The surface that the binder covers is largely hydrophobic, formed by helices, neighbouring strands and the N-terminal loop of the target. That target is the non-structural maintenance of chromosomes element 1 homolog from Trebouxiophyceae, possibly a single domain of it. Every structure and binding outcome described here is a computed prediction, and none was measured experimentally.

Target sequence: MMVRGWLPEADARSLYKQLLKTQDDSGYELLVADINASLTLVQLQLRRLKFQLDDVWYVGLVNLVSDDVSKQAGTQLTHEQLNFYRTIIEAIALLPDAEEGKGEISSTQILNLSPGSQATQASQAEGSQQAVGKKLTMAQKQETLLQLVKEGWLWHMPGRAGYYSIGVRTFLEMPEYLMALELPDETRAAWEKFL

Starting design, a 91-residue minibinder: SEEDVIELIEEVINSDDDDKQEEIARKLVKLIKEKLKSKKGSKSDKRRRRAQKIEWKFLAAILGGYNYENGWVDELFDILDDDDDDDDDDD

The two are predicted to dock like this:
């Protein structure tokens, strides 16, 4: 991947200081605002988010009009892989600790998930035969999981092998998708505060 | 014309594989290089141009992952830095 498009805001401020040859980053917000005025012409935005798992602010370049997970989460993923991703996100979102963005799921639970036509998961169906389609093998699920972590859509819990949560990029780039899920009331209220 | 740069940034973000991303990023570098050659203007134009170059560097670094070596980002910074030297070397 030659393009990332997201980073900790402290690093973005350091970049600002380097470019302006100054130690004063009080003009950083004005630079971002000027850039966003131009980006709005193509429906993009530099957006910031405080990631709840590490308490770090991130900034990233996001597409304002995309509400389709397949357009945002990965053009390299098959329909089966995207359904797997959606199933993982929905499983985490229903967890009791998801309300603080801290919901975590084990790799064993992830690998045993069954994507499909389960109505209670609030997945957005295309009317396709996805539930009838070929399921990912265990090896394909593991490869997809690693790719989702590598690309920032899932977060591998530091110091806890085999545990994962919703990644920075999912919160940053797909808040509309997340808020369209059938979230518990506490989770919806909490996510509205930091999204 | 600035719209052309921003549209290529959109294309980079929305491209679906690394080879395509690199191809579009190189188009972006070429377009910026051409835009720099065609400018001539007043002192207010030079200040606006300097501000624009900072914005392009900032966006390119964010896209390419600032802490990761990236050939097209380095090339873009070199092009923009060379242009600053030409404009400021009027002693």
């Amino acid at each position: 991947m030659m393009v990332r498009g997201w980073l900790p805001e402290a690093d973005a401020r350091s970049l600002y200081k380097q470019l302006l040859k100054t130690q004063d980053d009080s003009g950083y917000e004005l630079l971002v605002a000027d850039i966003n005025a131009s980006l709005t012409l193509v429906q993009l935005q530099l957006r910031r988010l405080k990631f709840q798992l590490d308490d770090v602010w991130y900034v990233g370049l996001v597409n304002l009009v995309s509400d389709d997970v397949s357009k945002q989460a990965g053009t390299q993923l098959t329909h089966e892989q995207l359904n797997f991703y959606r199933t993982i996100i929905e499983a985490i979102a229903l967890l009791p600790d998801a309300e603080e963005g801290k919901g975590e799921i084990s790799s064993t639970q992830i690998l045993n998930l069954s994507p499909g036509s389960q109505a209670t998961q609030a997945s957005q169906a295309e009317g396709s035969q996805q539930a009838v389609g070929k399921k990912l093998t265990m090896a394909q699920k593991q490869e997809t999981l690693l790719q989702l972590v590598k690309e920032g859509w899932l977060w591998h819990m530091p110091g806890r092998a085999g545990y994962y949560s919703i990644g920075v990029r999912t919160f940053l780039e797909m808040p509309e998708y997340l808020m369209a899920l059938e979230l518990p009331d506490e989770t919806r209220a909490a996510w509205e505060k930091f999204l | 014309s600035e719209e052309d740069v921003i549209e290529l940034i959109e294309e980079v973000i929305n491209s679906d594989d690394d080879d395509k991303q690199e191809e579009i990023a190189r188009k972006l570098v070429k377009l910026i290089k051409e835009k720099l050659k065609s400018k001539k203007g007043s002192k207010s134009d030079k200040r606006r141009r300097r501000a624009q170059k900072i914005e392009w560097k900032f966006l390119a670094a964010i896209l390419g992952g600032y802490n990761y070596e990236n050939g097209w980002v380095d090339e873009l910074f070199d092009i923009l830095d060379d242009d600053d030297d030409d404009d400021d070397d009027d002693d």

In the starting model, binder helix 1 lies along target S38, L39, V42, L44 and L61. Binder helix 3 covers the helical face bearing L15, L19, L31 and I35 and reaches the loop around R4 and G5.

## Trial 1: E10T

Binder E10, in helix 1, rests against target V42 and L44. With threonine there, computed binding is essentially unchanged, and the starting design is retained. T10 has no lasting contact, and the binder repositions: its I6 leaves the target, while its K20 forms a salt bridge with target E173 and its E23 a hydrogen bond with N63. These gains may offset the losses.

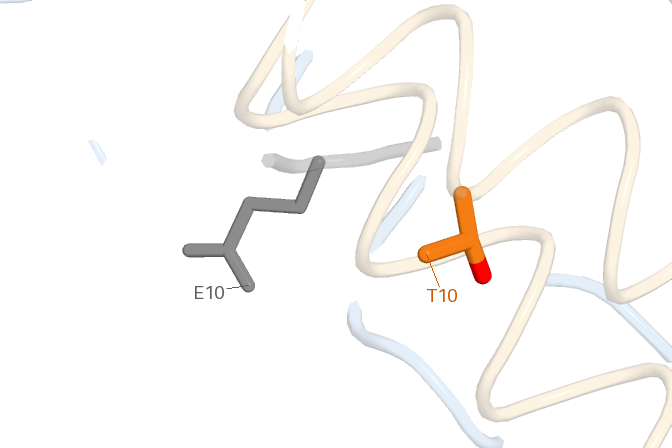
E10T, with the old binder laid onto the new pose and no target residue near enough to draw; close-ups show old side chains in gray, new ones in orange and target residues in blue. Here and below, any dashes link polar atoms that lie close in one sampled model; a bond that most other predictions lack is treated as absent in the text.

## Trial 2: F58I and N70F

Binder F58, in helix 3, sits among target A12, L15, L19, Y28, L31 and I35, while loop residue N70 hydrogen-bonds to the backbone of target M2. The double variant is far less likely to bind, by the model, and is discarded. It cannot be placed on the target reliably. Isoleucine probably underfills the ring's pocket, and phenylalanine cannot make asparagine's hydrogen bond, but the two effects are not separable.

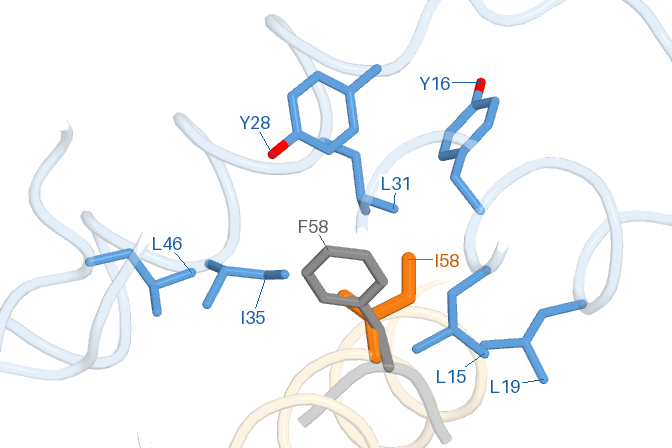
F58I, with target L15, Y16, L19, Y28, L31, I35 and L46.

## Trial 3: K57R

Arginine replaces binder K57, a helix 3 residue lying against target L19. Computed binding drops sharply, so lysine stays. R57 still meets L19, but the binder moves, drawing its I6 away from target S38, L39 and V42. The local contacts do not explain so large a response to a change that preserves charge.

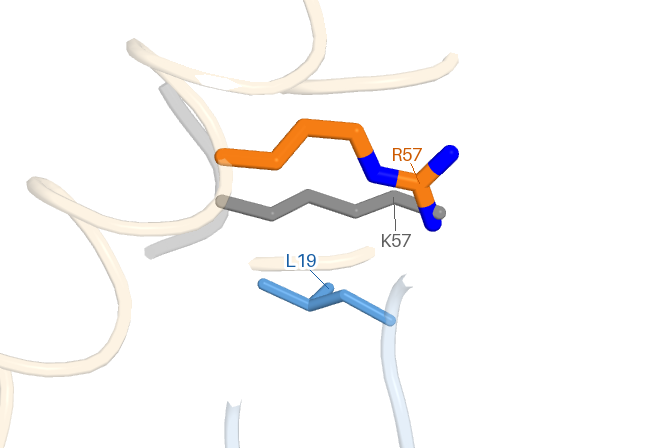
K57R beside target L19.

## Trial 4: S15E and Y68P

Both changes fall in binder loops, where S15 grazes target T75 and Y68 leans on target R4. By the model, this variant is more likely to bind, and it becomes the best design so far. Neither new residue holds a persistent contact, and binder I62 loses its backbone hydrogen bond to target G5, so the contacts do not account for the gain. Proline may stiffen its loop, although neither change is tested alone.

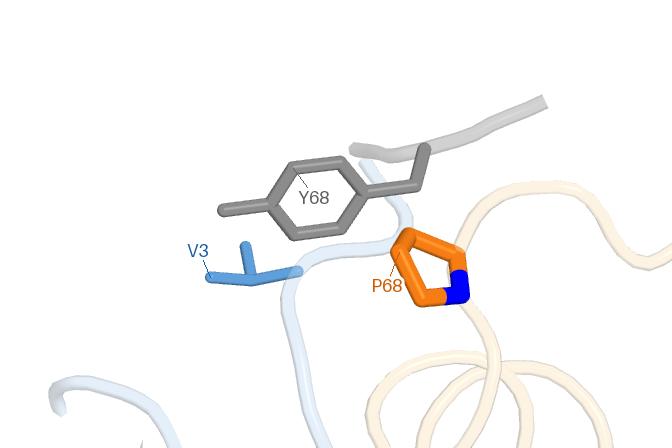
Y68P near target V3, with the old binder laid onto the new pose.

## Trial 5: I6G and E55Q

Binder I6, in helix 1, contacts target S38 and V42. Binder E55, in helix 3, lies against target I35, close to the like-charged D34. Together the changes bring computed binding far down, and both are dropped. Q55 removes the charge pairing and touches L31 and I35, but G6 only skims V42 and L44, and the binder settles differently. Losing a hydrophobic side chain to helix-weakening glycine could outweigh any electrostatic relief.

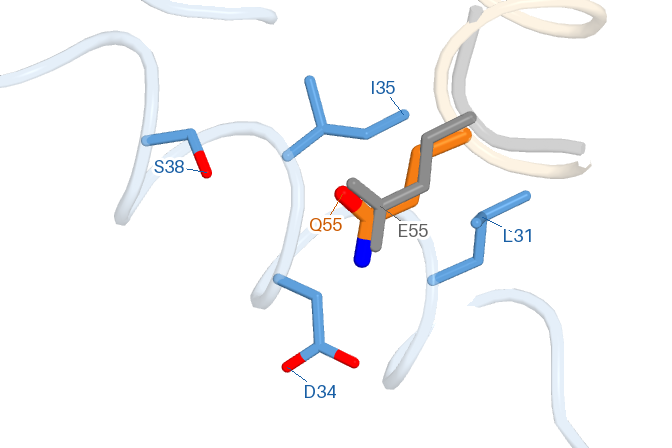
E55Q, with target L31, D34, I35 and S38.

## Trial 6: L59K

In helix 3, binder L59 contacts target I35. A lysine here makes the design much less likely to bind, by the model, and is not kept. No dependable bound arrangement emerges. The probable cause is the cost of burying a charge against a hydrophobic surface.

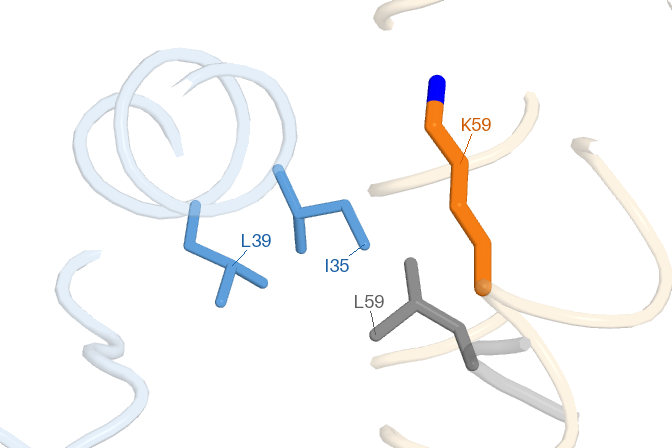
L59K, with target I35 and L39.

## Trial 7: E55D and L59V

This trial shortens binder E55 and L59, which both touch target I35. Computed binding falls steeply, and the pair is rejected. Both new residues still reach I35, and D55 remains near target D34, but the binder shifts and helix 1 loses contacts with S38, V42 and L61. Aspartate and valine both favor helices less than the residues they replace, which may disturb helix 3.

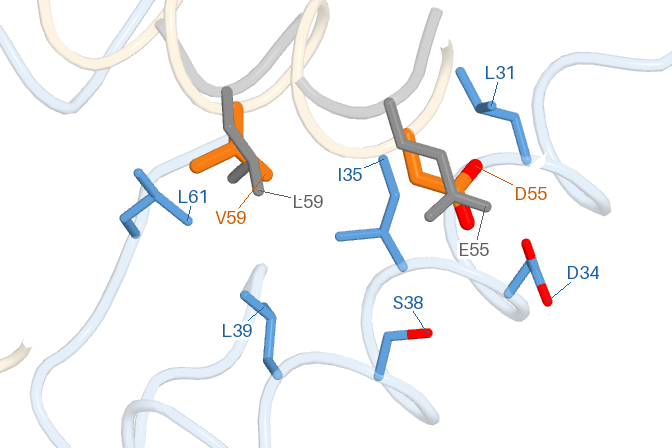
E55D and L59V, with target L31, D34, I35, S38, L39 and L61.

## Trial 8: E3M and K57E

Binder E3, early in helix 1, brushes target L41, and binder K57 rests on target L19. The model rates the variant far less likely to bind, and it is set aside. M3 now sits against L41 and E57 still touches L19, so the contacts offer no explanation. Given trial 3, the loss of lysine is a suspect, though it is not isolated here.

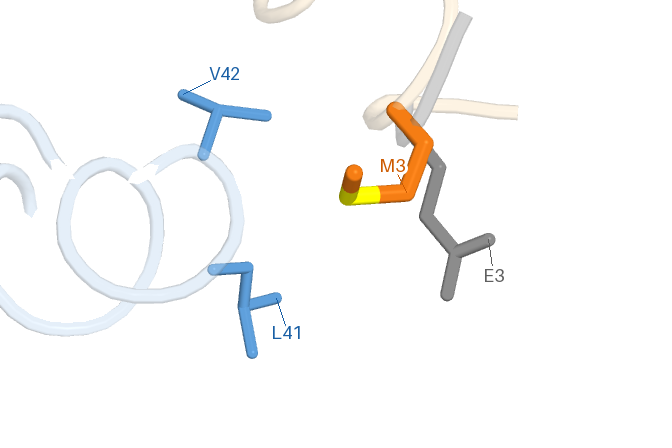
E3M, with target L41 and V42.

## Trial 9: I13V

Binder I13, in helix 1, meets the target strand residue L61. Valine leaves computed binding about level, and isoleucine is retained. V13 contacts both L44 and L61, suggesting that a somewhat smaller hydrophobic side chain can still serve this patch.

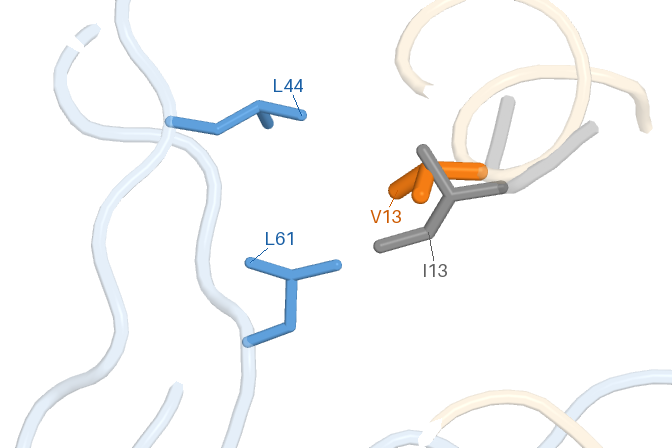
I13V, with target L44 and L61.

## Trial 10: I6L and K57R

Here binder I6, against target S38 and V42, becomes leucine, and binder K57, against target L19, becomes arginine. Computed binding goes down by a wide margin, and neither change is carried forward. Both residues keep their partners. K57R alone was very costly in the starting design and may be responsible again, leaving the effect of I6L unresolved.

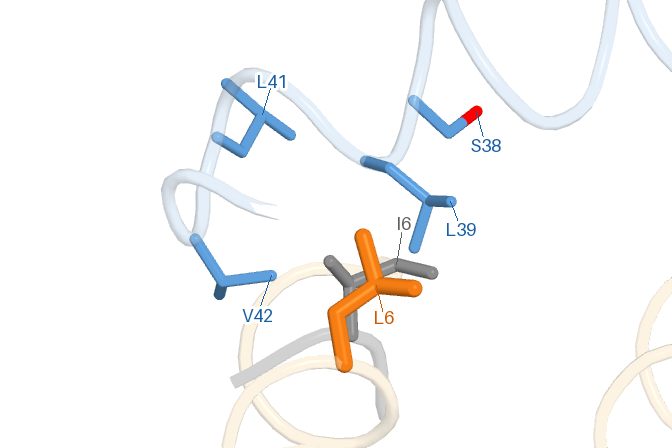
I6L, with target S38, L39, L41 and V42.

## Trial 11: E7V

Binder E7, in helix 1, makes only glancing contact with target V42. The valine variant is less likely to bind, by the model, so glutamate remains. V7 is just as marginal to the interface. A mostly exposed position probably suits a soluble, helix-favoring residue better than a branched hydrophobic one.

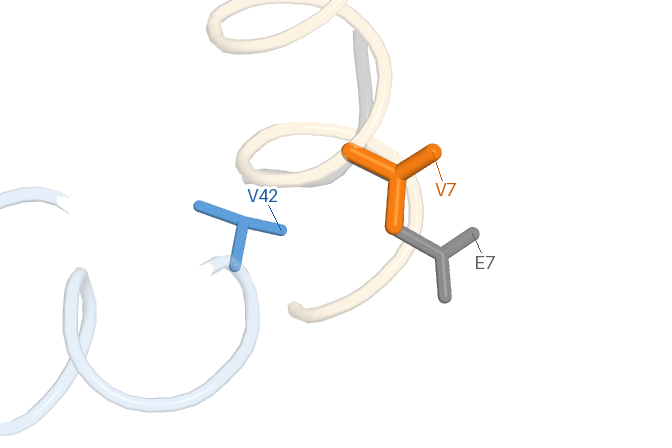
E7V beside target V42.

## Trial 12: I54V and L59F

In helix 3, binder I54 spans target L19, L20 and L31, and binder L59 touches target I35. Computed binding is much lower with these changes, and they are discarded. V54 retains only L20, while F59 trades I35 for L39 and L61. Thinner coverage of the target's helical face is a plausible cause, to which either change could contribute.

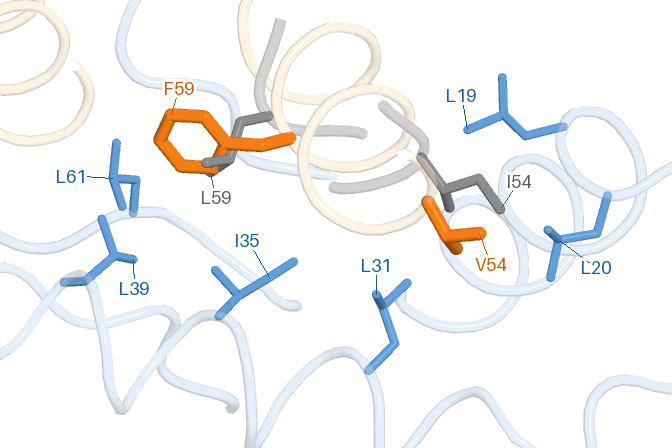
I54V and L59F, with target L19, L20, L31, I35, L39 and L61.

## Trial 13: I13N and G64S

Binder I13 contacts target L61, whereas G64, in helix 3, has no regular partner. By the model, the variant is far less likely to bind, and it is not adopted. N13 gives up L61 for target R4, and S64 lightly touches M2 and R4. A polar amide probably suits the leucine patch poorly, although serine may share the blame.

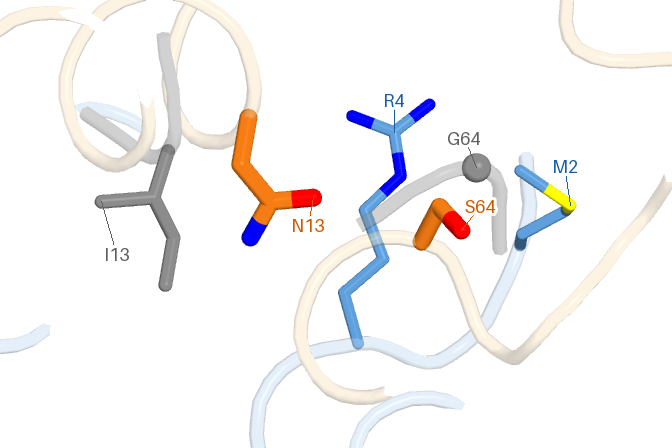
I13N and G64S near target M2 and R4, with the old binder laid onto the new pose.

## Trial 14: I62A and G64A

Alanine replaces both binder I62, which lies against target G5 and L7, and the contact-free G64. A large fall in computed binding follows, and the changes are dropped. A62 hardly reaches G5 and L7, and A64 grazes M2 and V3. Lost hydrophobic packing is a likely reason; as in trial 13, a side chain at position 64 might also be poorly accommodated.

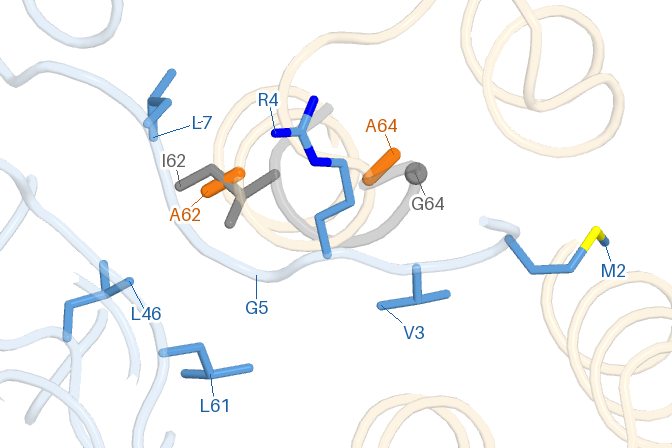
I62A and G64A, with target M2, V3, R4, G5, L7, L46 and L61.

## Trial 15: I13F

Phenylalanine takes the place of binder I13, next to target L61. Computed binding goes up, making this the best design so far. F13 covers both L44 and L61, and the backbone hydrogen bond from binder I62 to target G5 returns. Valine reached the same leucines without benefit, so the gain may come from the ring filling the space more fully.

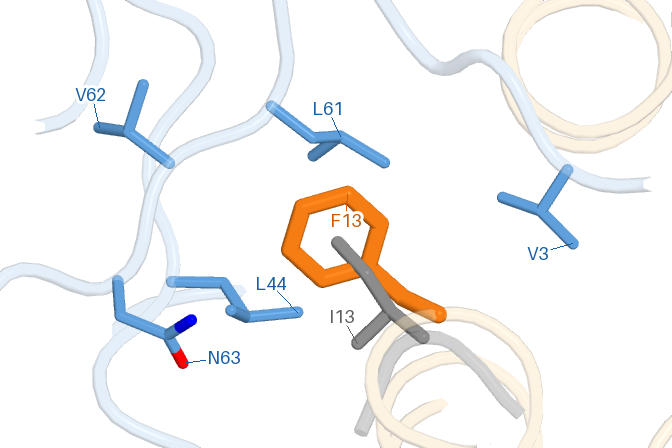
I13F, with target V3, L44, L61, V62 and N63.

## Trial 16: E10K

This change reverses the charge of binder E10, which lies against target V42 and L44. The design becomes much less likely to bind, by the model, and glutamate is kept. K10 has no stable contact, and the binder moves, losing contacts with target L41 and S38 and a hydrogen bond to N63. Threonine also lost contact here without penalty, albeit in the starting design, so the positive charge may be what matters.

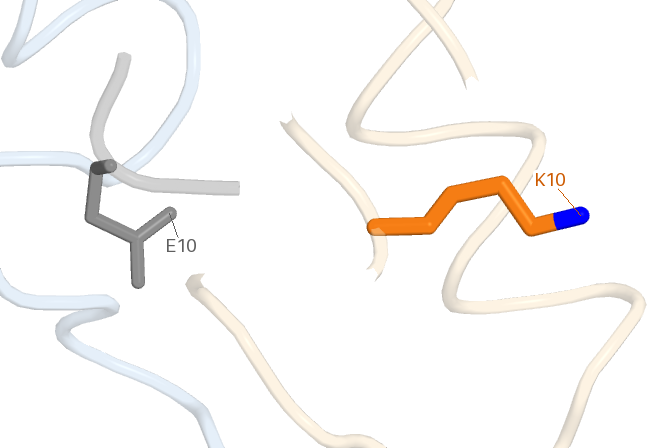
E10K, with the old binder laid onto the new pose and no target residue near enough to draw.

## Final design

The best design overall comes from trial 15 and carries I13F, S15E and Y68P. Its interface is confidently modelled, and its computed binding is far above that of the start.

Final sequence: SEEDVIELIEEVFNEDDDDKQEEIARKLVKLIKEKLKSKKGSKSDKRRRRAQKIEWKFLAAILGGYNPENGWVDELFDILDDDDDDDDDDD

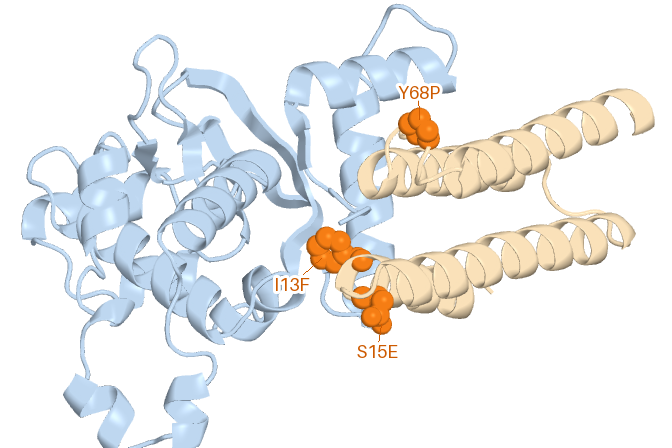
The whole final complex, with the target in pale blue, the binder in pale orange and side chains that differ from the start as orange spheres.

The predictions favor a binder that covers both the target's helical face and its strand leucines with well-fitted hydrophobic side chains. In helix 3, binder F58 occupies the pocket around target L15, Y28 and L31, flanked by I54 on L19 and L20, L59 on I35, and I62 on G5 and L7. In helix 1, binder I6 covers target S38, L39 and V42, and position 13 does best with an aromatic ring over L44 and L61. Hydrogen bonds from binder I62, L63 and N70 to the backbone of the target's N-terminal loop, and from N14 to target N63, complete the modelled interface.

The predictions also favor keeping binder K57 and E7, and the loop pair E15 and P68, although contacts explain these preferences poorly. They argue against lysine at binder positions 10 and 59. With less certainty, because these changes came in pairs, they disfavor shrinking the hydrophobic residues at 6, 54, 58 and 62, resizing L59, making position 13 polar or adding a side chain at 64.